# Reshaping a minibinder against dynein axonemal intermediate chain 4

A tyrosine projects from a β-strand of the target, offering a ring to pack against and a hydroxyl to hydrogen-bond with. The target is dynein axonemal intermediate chain 4 from gobies (Gobiidae), possibly a single domain of it.

Target sequence: MCIPQISINYIYLAGTRDGFIHLCSVFRPYFLETYEKHFLPVNSIEWSPFSPDLFLSCSSDWTVQLWRRDNPKPILGFSSSQTAVYGVRWSPKWPTVFAALKAEQLEIWDLKISILDPALVLKAGAVEFTSVQFCSEADTVVVGDTHGEVKVHQLHNLGVGSDGQVNNTQI

Starting binder, 78 residues: DRTIRSALPPFGPYITIAFPPDMRIDSEAVELIAAHAASIAAEQFRRRNGDDDDDELRRQLRRFRDRFRRQLLRIARR

Here is the predicted structure of the unmutated complex.
């Protein structure tokens, strides 16, 4: 009883060094879809925890891309500096919020605030950032660096109109 | 976290694999998924280097499959 529907739909996304993203099924000898936009290695991909049809990708081509599963063209691209993006993470709390990890900075994007610029940029300084993770309970992001240190930042005024920030984003 | 990420070494076939958050990966499926992901990695190598086999590359692809299998088992336990 437990898992007959899940086993029939073993799908996943696979990103390559050439910049391709493939939608794969383990039961089929072909790709279900190919998403072409990145032209350098795809460093990370993450499905939205809120919508089964959305995912983010990031690449050494300096960009984060937002995709719908049913569309081979990206919905939106995001770039704020000319440096590789090594990680991308959705917020577990706010559907329009994600983190983009670069060596020199961590960017927090909120699409309710802007699709052109990050809502927050945390500079690494003398180290390089290597990892990022959201914590679900405290609206907190955890960032690791090249010195093996972990920094914890609590995020305020995102996804919902707190402290007088504009709530009228169109997404 | 339903994503398996790999480092980007200068010379290996690397892929990043992301599973939907609501997909269950049972123990029966782990080997099938690991073999399929290894096949994708091997195809990326063949596109770059042709069909010639290399004992070091075979060893690297086997390590990739085994590492990926272990990561799948962690996801399956959740």

All structures and binding changes here come from computer prediction, and none is a laboratory measurement.

That tyrosine is target Tyr12. The binder's second strand pairs with the target backbone at Leu13 and Gly15, while its first helix covers target Tyr12 and Val26. Every replacement is made in the binder, on the best design so far, called the current lead.

## 1. Ala18→Glu and Asp26→Glu

Binder Ala18 rests against target Ile45, and its backbone bonds to target Leu13 and Trp47. Binder Asp26 hydrogen-bonds to target Tyr10.

Predicted affinity falls far below that of the starting design, which remains the lead. No reliable complex emerges. Glutamate may be too large and charged for position 18, but the two effects cannot be separated.

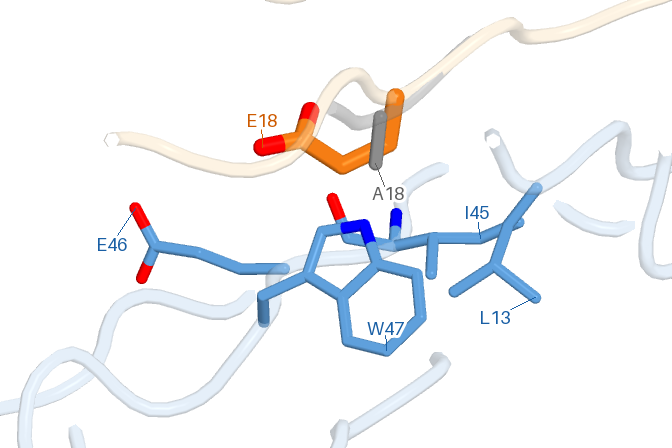
Ala18→Glu beside target Leu13, Ile45 and Trp47, with the old side chain gray, the new one orange and target residues blue. The close-ups each come from a single predicted structure, whose polar contacts are dashed; the text follows the consensus of the predictions, so the two can differ.

## 2. Ala37→Glu

Ala37, in the binder's first helix, only grazes target Tyr12.

The replacement is roughly binding-neutral in the model and is not kept. Glutamate packs against target Tyr12 and hydrogen-bonds to it, but binder His36 loses its own bond there, so the changes may cancel.

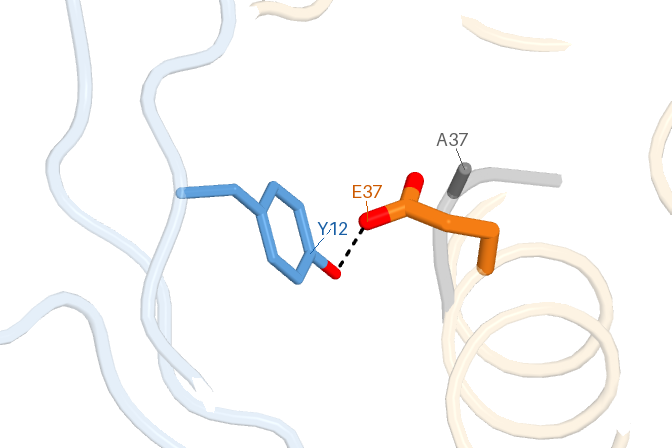
Ala37→Glu beside target Tyr12.

## 3. Pro20→Tyr and Ile40→Tyr

Binder loop residue Pro20 lies against target Ile11 and Trp47. Helical Ile40 scarcely reaches target Tyr12, Ala14 and Phe31.

By the model's reckoning, this variant binds about as well as the current lead, which stays. Tyr20 adds target Ile8 and Pro52 as neighbours and a backbone bond to Ile11, while Tyr40 engages target His22 and Phe31. Hydrogen bonds lost from binder Thr3 and His36 may offset these additions.

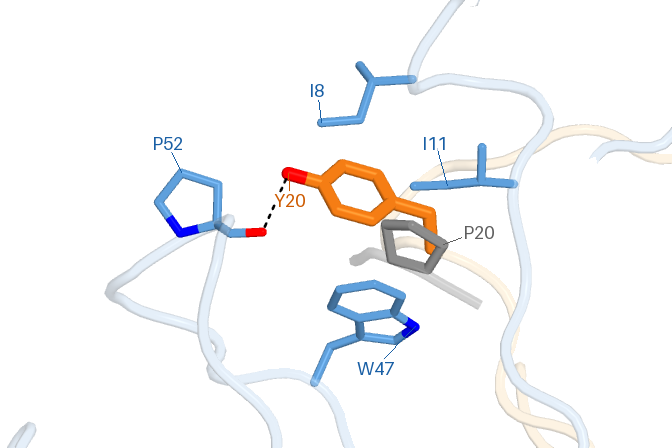
Pro20→Tyr among target Ile8, Ile11, Trp47 and Pro52.

## 4. Phe19→Met

Phe19, on the binder's second strand, presses against target Tyr12.

What this replacement does, basically, is leave predicted binding as it was, so phenylalanine stays. Methionine only brushes target Tyr12 and Trp47, suggesting that an aromatic ring is dispensable here.

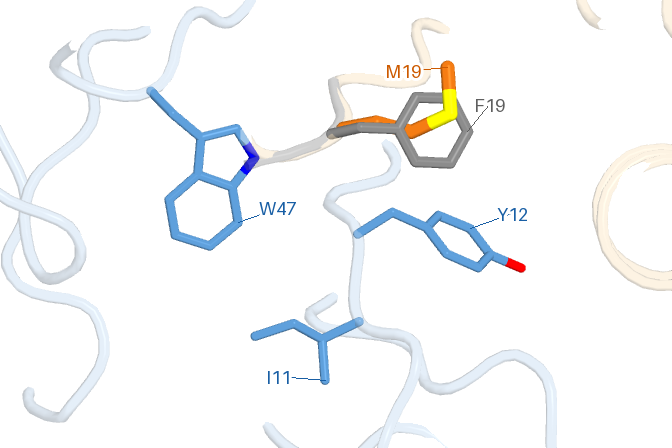
Phe19→Met near target Ile11, Tyr12 and Trp47.

## 5. Tyr14→Ser

On the same strand, Tyr14 makes only glancing contact with target Gly15, Thr16 and Arg17.

Against the current lead, this variant is predicted to bind better, and it takes over. Serine packs against target Arg17 and forms a backbone-to-backbone hydrogen bond with it, and binder Gln44 also bonds to that backbone. The smaller side chain may let the strands pair further along.

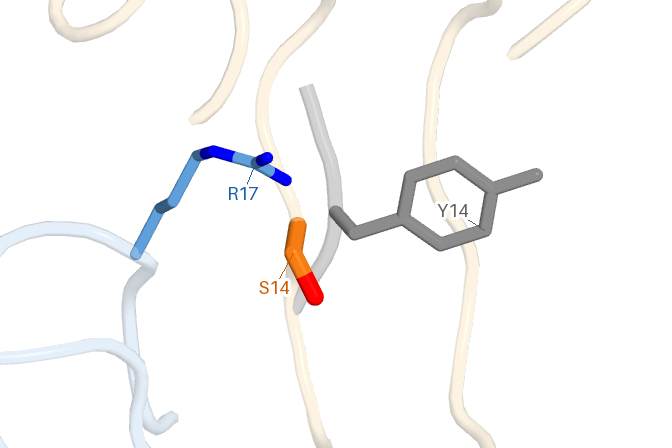
Tyr14→Ser beside target Arg17.

## 6. Arg24→Lys, Leu32→Gln and Gln44→His

Binder loop residue Arg24 grazes target Asn9. In the helix, Leu32 covers target Val26, while Gln44 touches target Thr16 and bonds to the Arg17 backbone.

The computed consequence for complex formation is a loss, and the variant is dropped. Lys24 skims target Tyr10, Gln32 loosens from target Val26, and His44 bonds to target His22 instead of Arg17. Either helical change could be responsible, though none of the three is isolated.

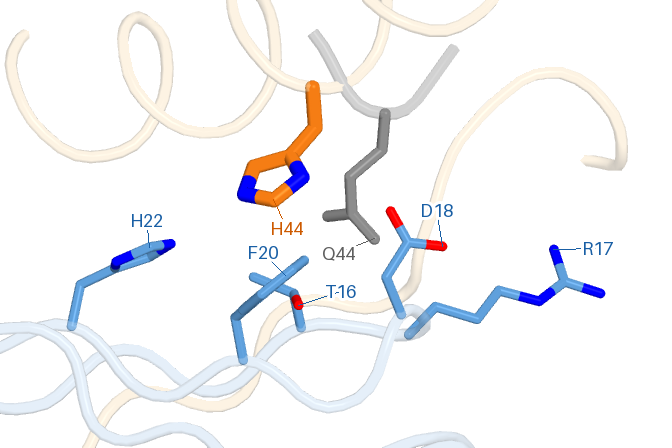
Gln44→His near target Thr16, Arg17 and His22.

## 7. Met23→Gln

Binder Met23 sits in a loop against target Asn9 and Tyr10.

Predicted affinity decreases, so methionine stays. Glutamine keeps the target Tyr10 contact and bonds to the Ile11 backbone, but no longer packs against Asn9. The new bond may not repay the cost of stripping water from an amide.

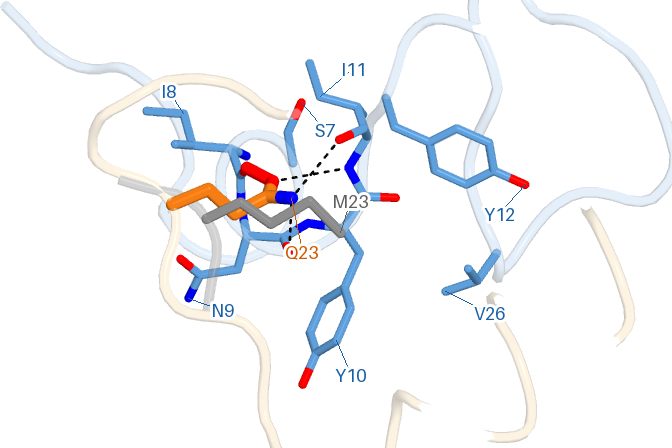
Met23→Gln near target Asn9, Tyr10 and Ile11.

## 8. Ile15→Met and Phe19→Tyr

On the binder's pairing strand, Ile15 hardly meets target Gly15, while Phe19 leans on target Tyr12.

The pair is a large loss for predicted binding and is discarded. The model finds no trustworthy arrangement, so contacts cannot explain the result or identify which replacement matters.

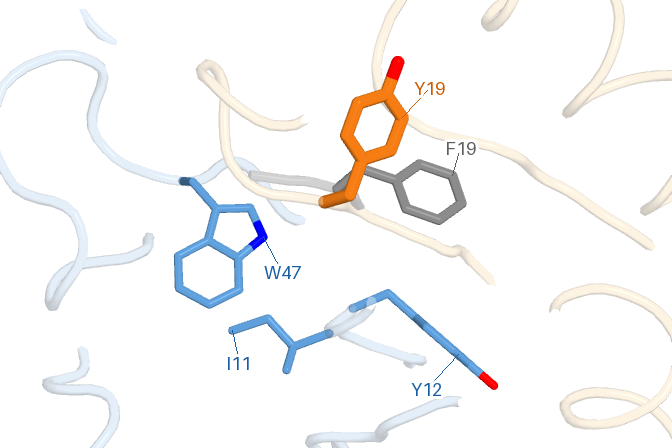
Phe19→Tyr near target Ile11, Tyr12 and Trp47.

## 9. Phe19→Leu and Leu32→Arg

Binder Phe19 contacts target Tyr12, and binder Leu32 contacts target Val26.

By the model's reckoning, this is a stronger binder, and it becomes the current lead. Both new side chains keep those partners. Binder Pro20 gains target Tyr12, Pro21 regains target Trp47, and Thr3 recovers its bond to the target Ile45 backbone. Leucine may let the neighbouring loop settle closer, but the credit belongs to the pair.

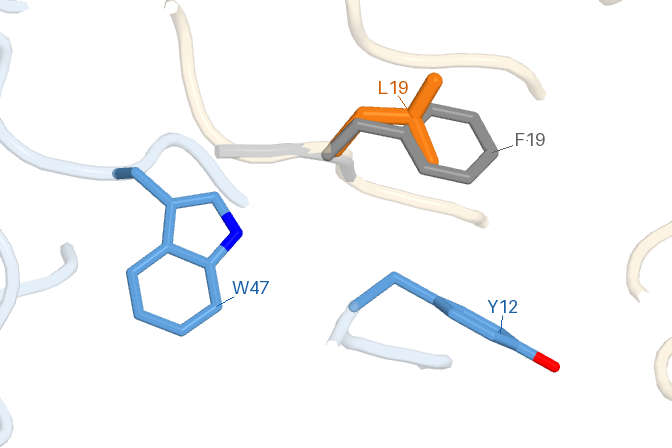
Phe19→Leu beside target Tyr12 and Trp47.

## 10. Ala18→Leu

Binder Ala18 still tucks against target Ile45, with backbone bonds to target Leu13 and Trp47.

What leucine does is sharply reduce predicted binding, so alanine stays. Leucine touches target Ile45, Glu46 and Trp47, but the Trp47 hydrogen bond disappears, as do bonds from binder Thr3 and Thr16. Extra bulk probably disturbs a tight fit, consistent with the earlier glutamate variant.

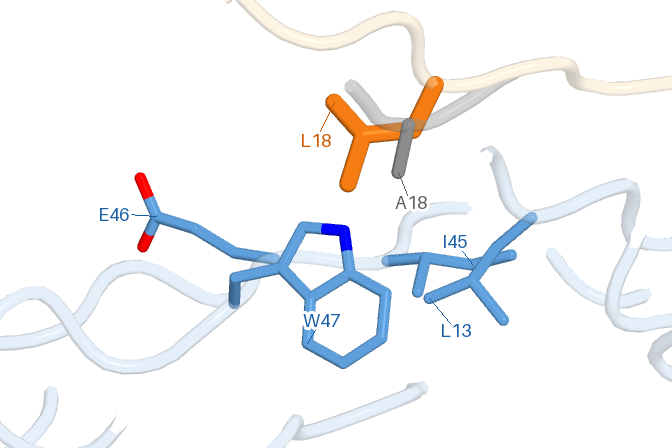
Ala18→Leu among target Leu13, Ile45, Glu46 and Trp47.

## 11. Pro13→Glu and Thr16→Val

Binder Pro13 lightly touches target Arg17. Further along the strand, binder Thr16 pairs with target Gly15, bonds to the Val42 backbone and touches Ser44.

Against the current lead, this variant is expected to bind better, and both replacements carry forward. Val16 keeps the pairing and lies across target Asn43, Ser44 and Ile45, while Glu13 only skims target Arg17. Valine's preference for strands and glutamate's attraction to arginine could each contribute.

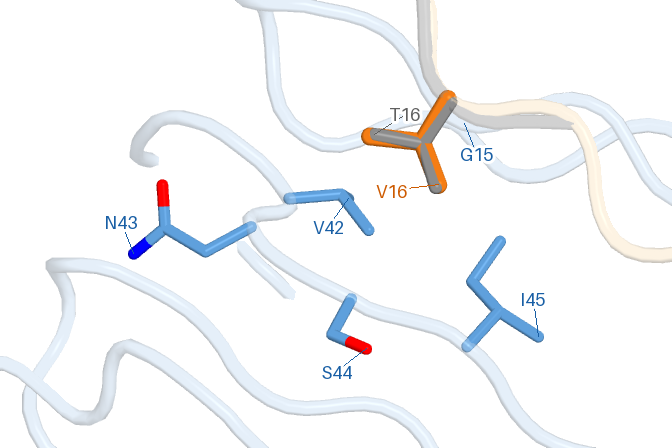
Thr16→Val near target Gly15, Asn43, Ser44 and Ile45.

## 12. Phe11→Ala, Gly12→Asp and Ile17→Val

Binder Phe11 grazes target Arg17, to which the binder's Gly12 backbone bonds. Binder Ile17 packs against target Tyr12 and Ala14.

For modelled complex formation there is little difference, and the lead stands. The bond to target Arg17 shifts to binder Ala11, and Val17 loses target Ala14. A new salt bridge from binder Arg47 to target Asp18 may balance the lost packing.

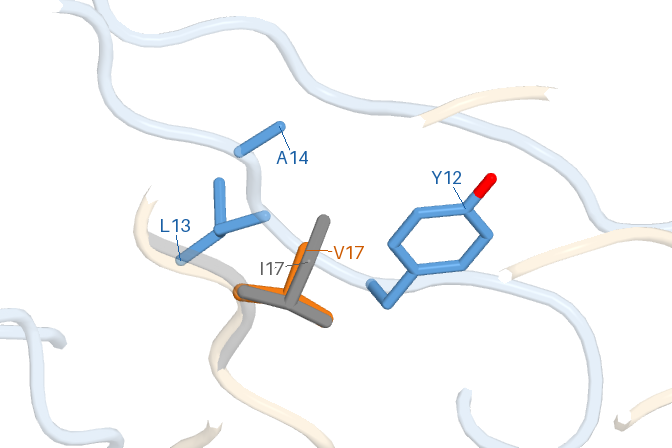
Ile17→Val beside target Tyr12, Leu13 and Ala14.

## 13. Arg5→Lys and Pro21→Arg

Arg5, on the binder's first strand, bonds to the target Asn43 backbone. Loop residue Pro21 rests on target Trp47.

Predicted affinity roughly matches the current lead's, and neither replacement is kept. Lys5 still bonds to target Asn43, while Arg21 leaves target Trp47 and just reaches Pro49. That proline contact therefore seems expendable.

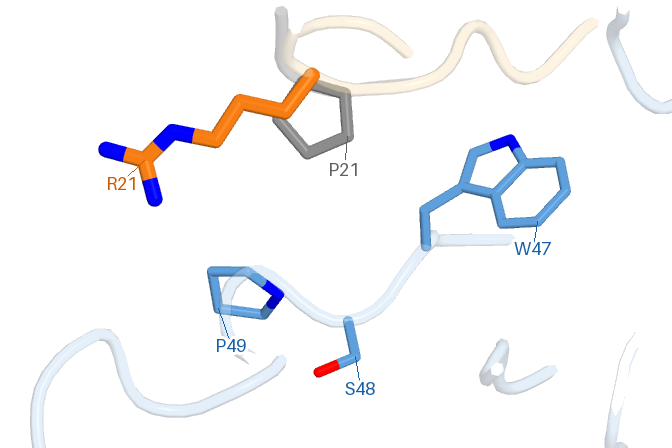
Pro21→Arg near target Trp47, Ser48 and Pro49.

## 14. Met23→Phe and Arg78→Gln

Binder Met23 touches target Asn9 and Tyr10, while terminal Arg78 has no consistent target partner.

The pair is a loss for computed binding and is set aside. Gln78 remains unengaged. Phe23 adds target Ile11, Tyr12 and Val26, but binder Pro20, Pro21 and His36 each lose packing. The rigid ring may gain its contacts by displacing neighbours.

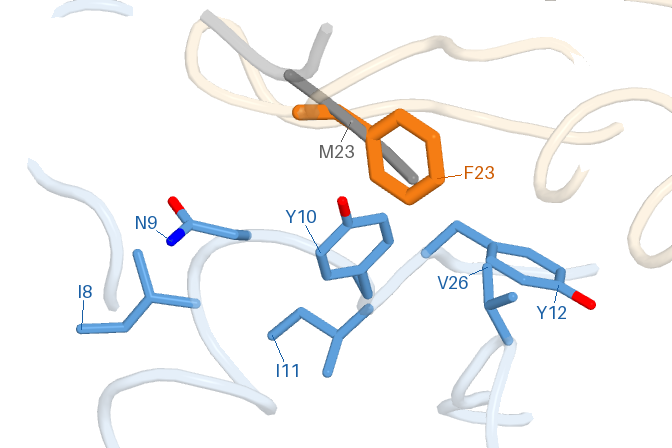
Met23→Phe among target Asn9, Tyr10, Ile11, Tyr12 and Val26.

## 15. Leu19→Ala

Binder Leu19 sits against target Tyr12.

By the model's reckoning, the alanine variant is a far weaker binder, so leucine stays. Alanine scarcely reaches target Tyr12 or Trp47, and binder Pro20 and Pro21 lose their respective contacts with those rings. Methionine is tolerated with similarly faint contacts, so bulk here may matter chiefly for supporting the loop.

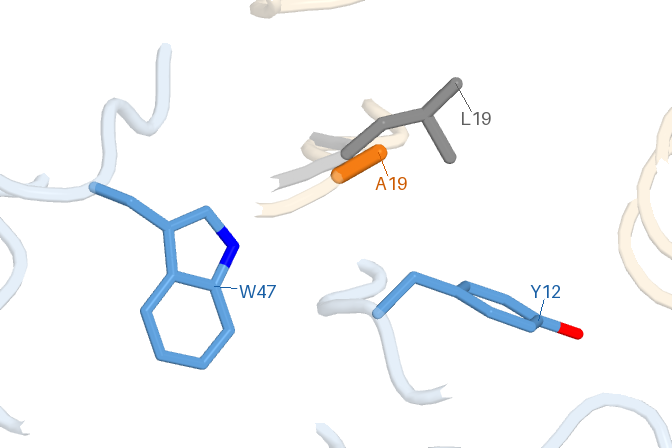
Leu19→Ala beside target Tyr12 and Trp47.

## 16. Arg24→Pro

Binder loop residue Arg24 makes marginal contact with target Asn9.

What proline does is leave predicted binding essentially unchanged, and it is not adopted. It packs against target Asn9 and Tyr10, but binder Pro20 loses target Ile8, perhaps an even trade.

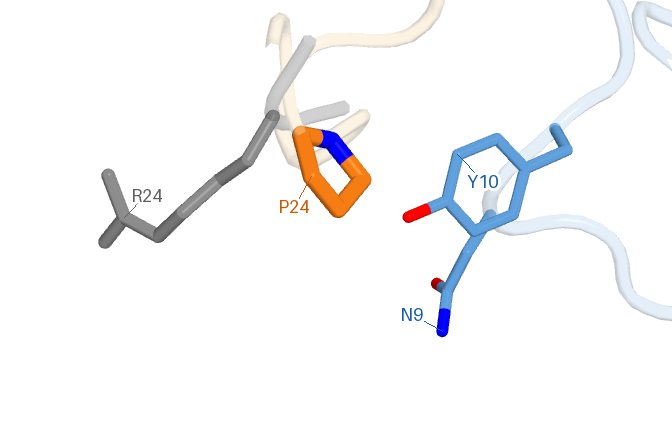
Arg24→Pro beside target Asn9 and Tyr10.

## 17. Ile17→Val, Ala29→Leu and His36→Gln

Binder Ile17 touches target Tyr12 and Ala14. In the helix, Ala29 meets target Val26, while His36 bonds to target Tyr12 and touches Cys24 and Phe31.

Against the current lead, this variant is predicted to bind better, and all three replacements are kept. Val17 retains target Tyr12, and Leu29 spans target Tyr10 and Val26. Gln36 packs against and bonds to target Tyr12, adding bonds to the Ser25 and Arg28 backbones. A better-anchored helix is a plausible reason, though no replacement is tested alone.

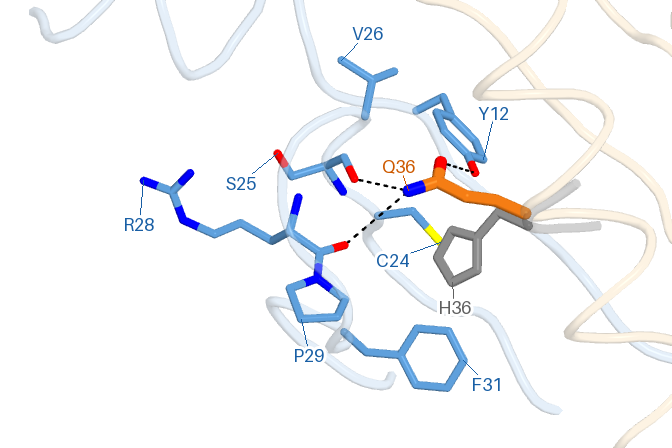
His36→Gln among target Tyr12, Cys24, Ser25, Arg28 and Phe31.

## What the predictions favor

Variant 17 is the best design overall, with a confidently modelled interface and far better predicted binding than the start. It carries Pro13→Glu, Tyr14→Ser, Thr16→Val, Ile17→Val, Phe19→Leu, Ala29→Leu, Leu32→Arg and His36→Gln.

Final sequence: DRTIRSALPPFGESIVVALPPDMRIDSELVERIAAQAASIAAEQFRRRNGDDDDDELRRQLRRFRDRFRRQLLRIARR

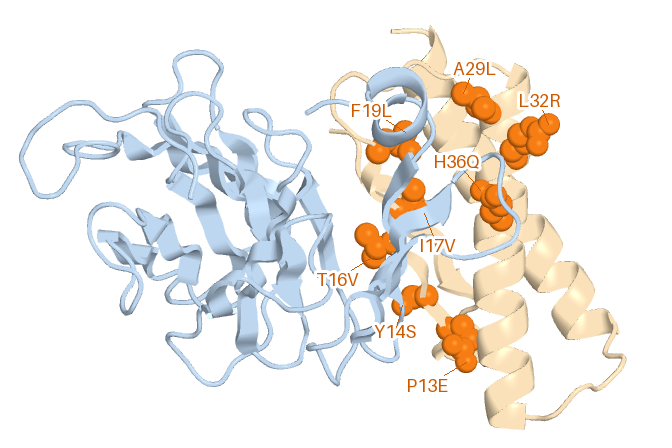
The final complex, with the target pale blue, the binder pale orange and side chains that differ from the start as orange spheres.

The predictions favor a binder strand paired with target Leu13 and Gly15, with small side chains at binder positions 14 and 18 and valine at 16. Around target Tyr12, they favor hydrophobic binder residues at 17, 19, 20 and 33, plus a hydrogen-bonding partner at 36. Binder Met23 and Leu29 cover target Tyr10, and binder Glu13 forms a salt bridge with target Arg17 in the final model. Of the retained replacements, only Ser14 is supported in isolation.

They disfavor bulk at binder position 18, alanine at 19, and glutamine or probably phenylalanine at 23. Added contacts seem to offer little when they cost existing hydrogen bonds or packing.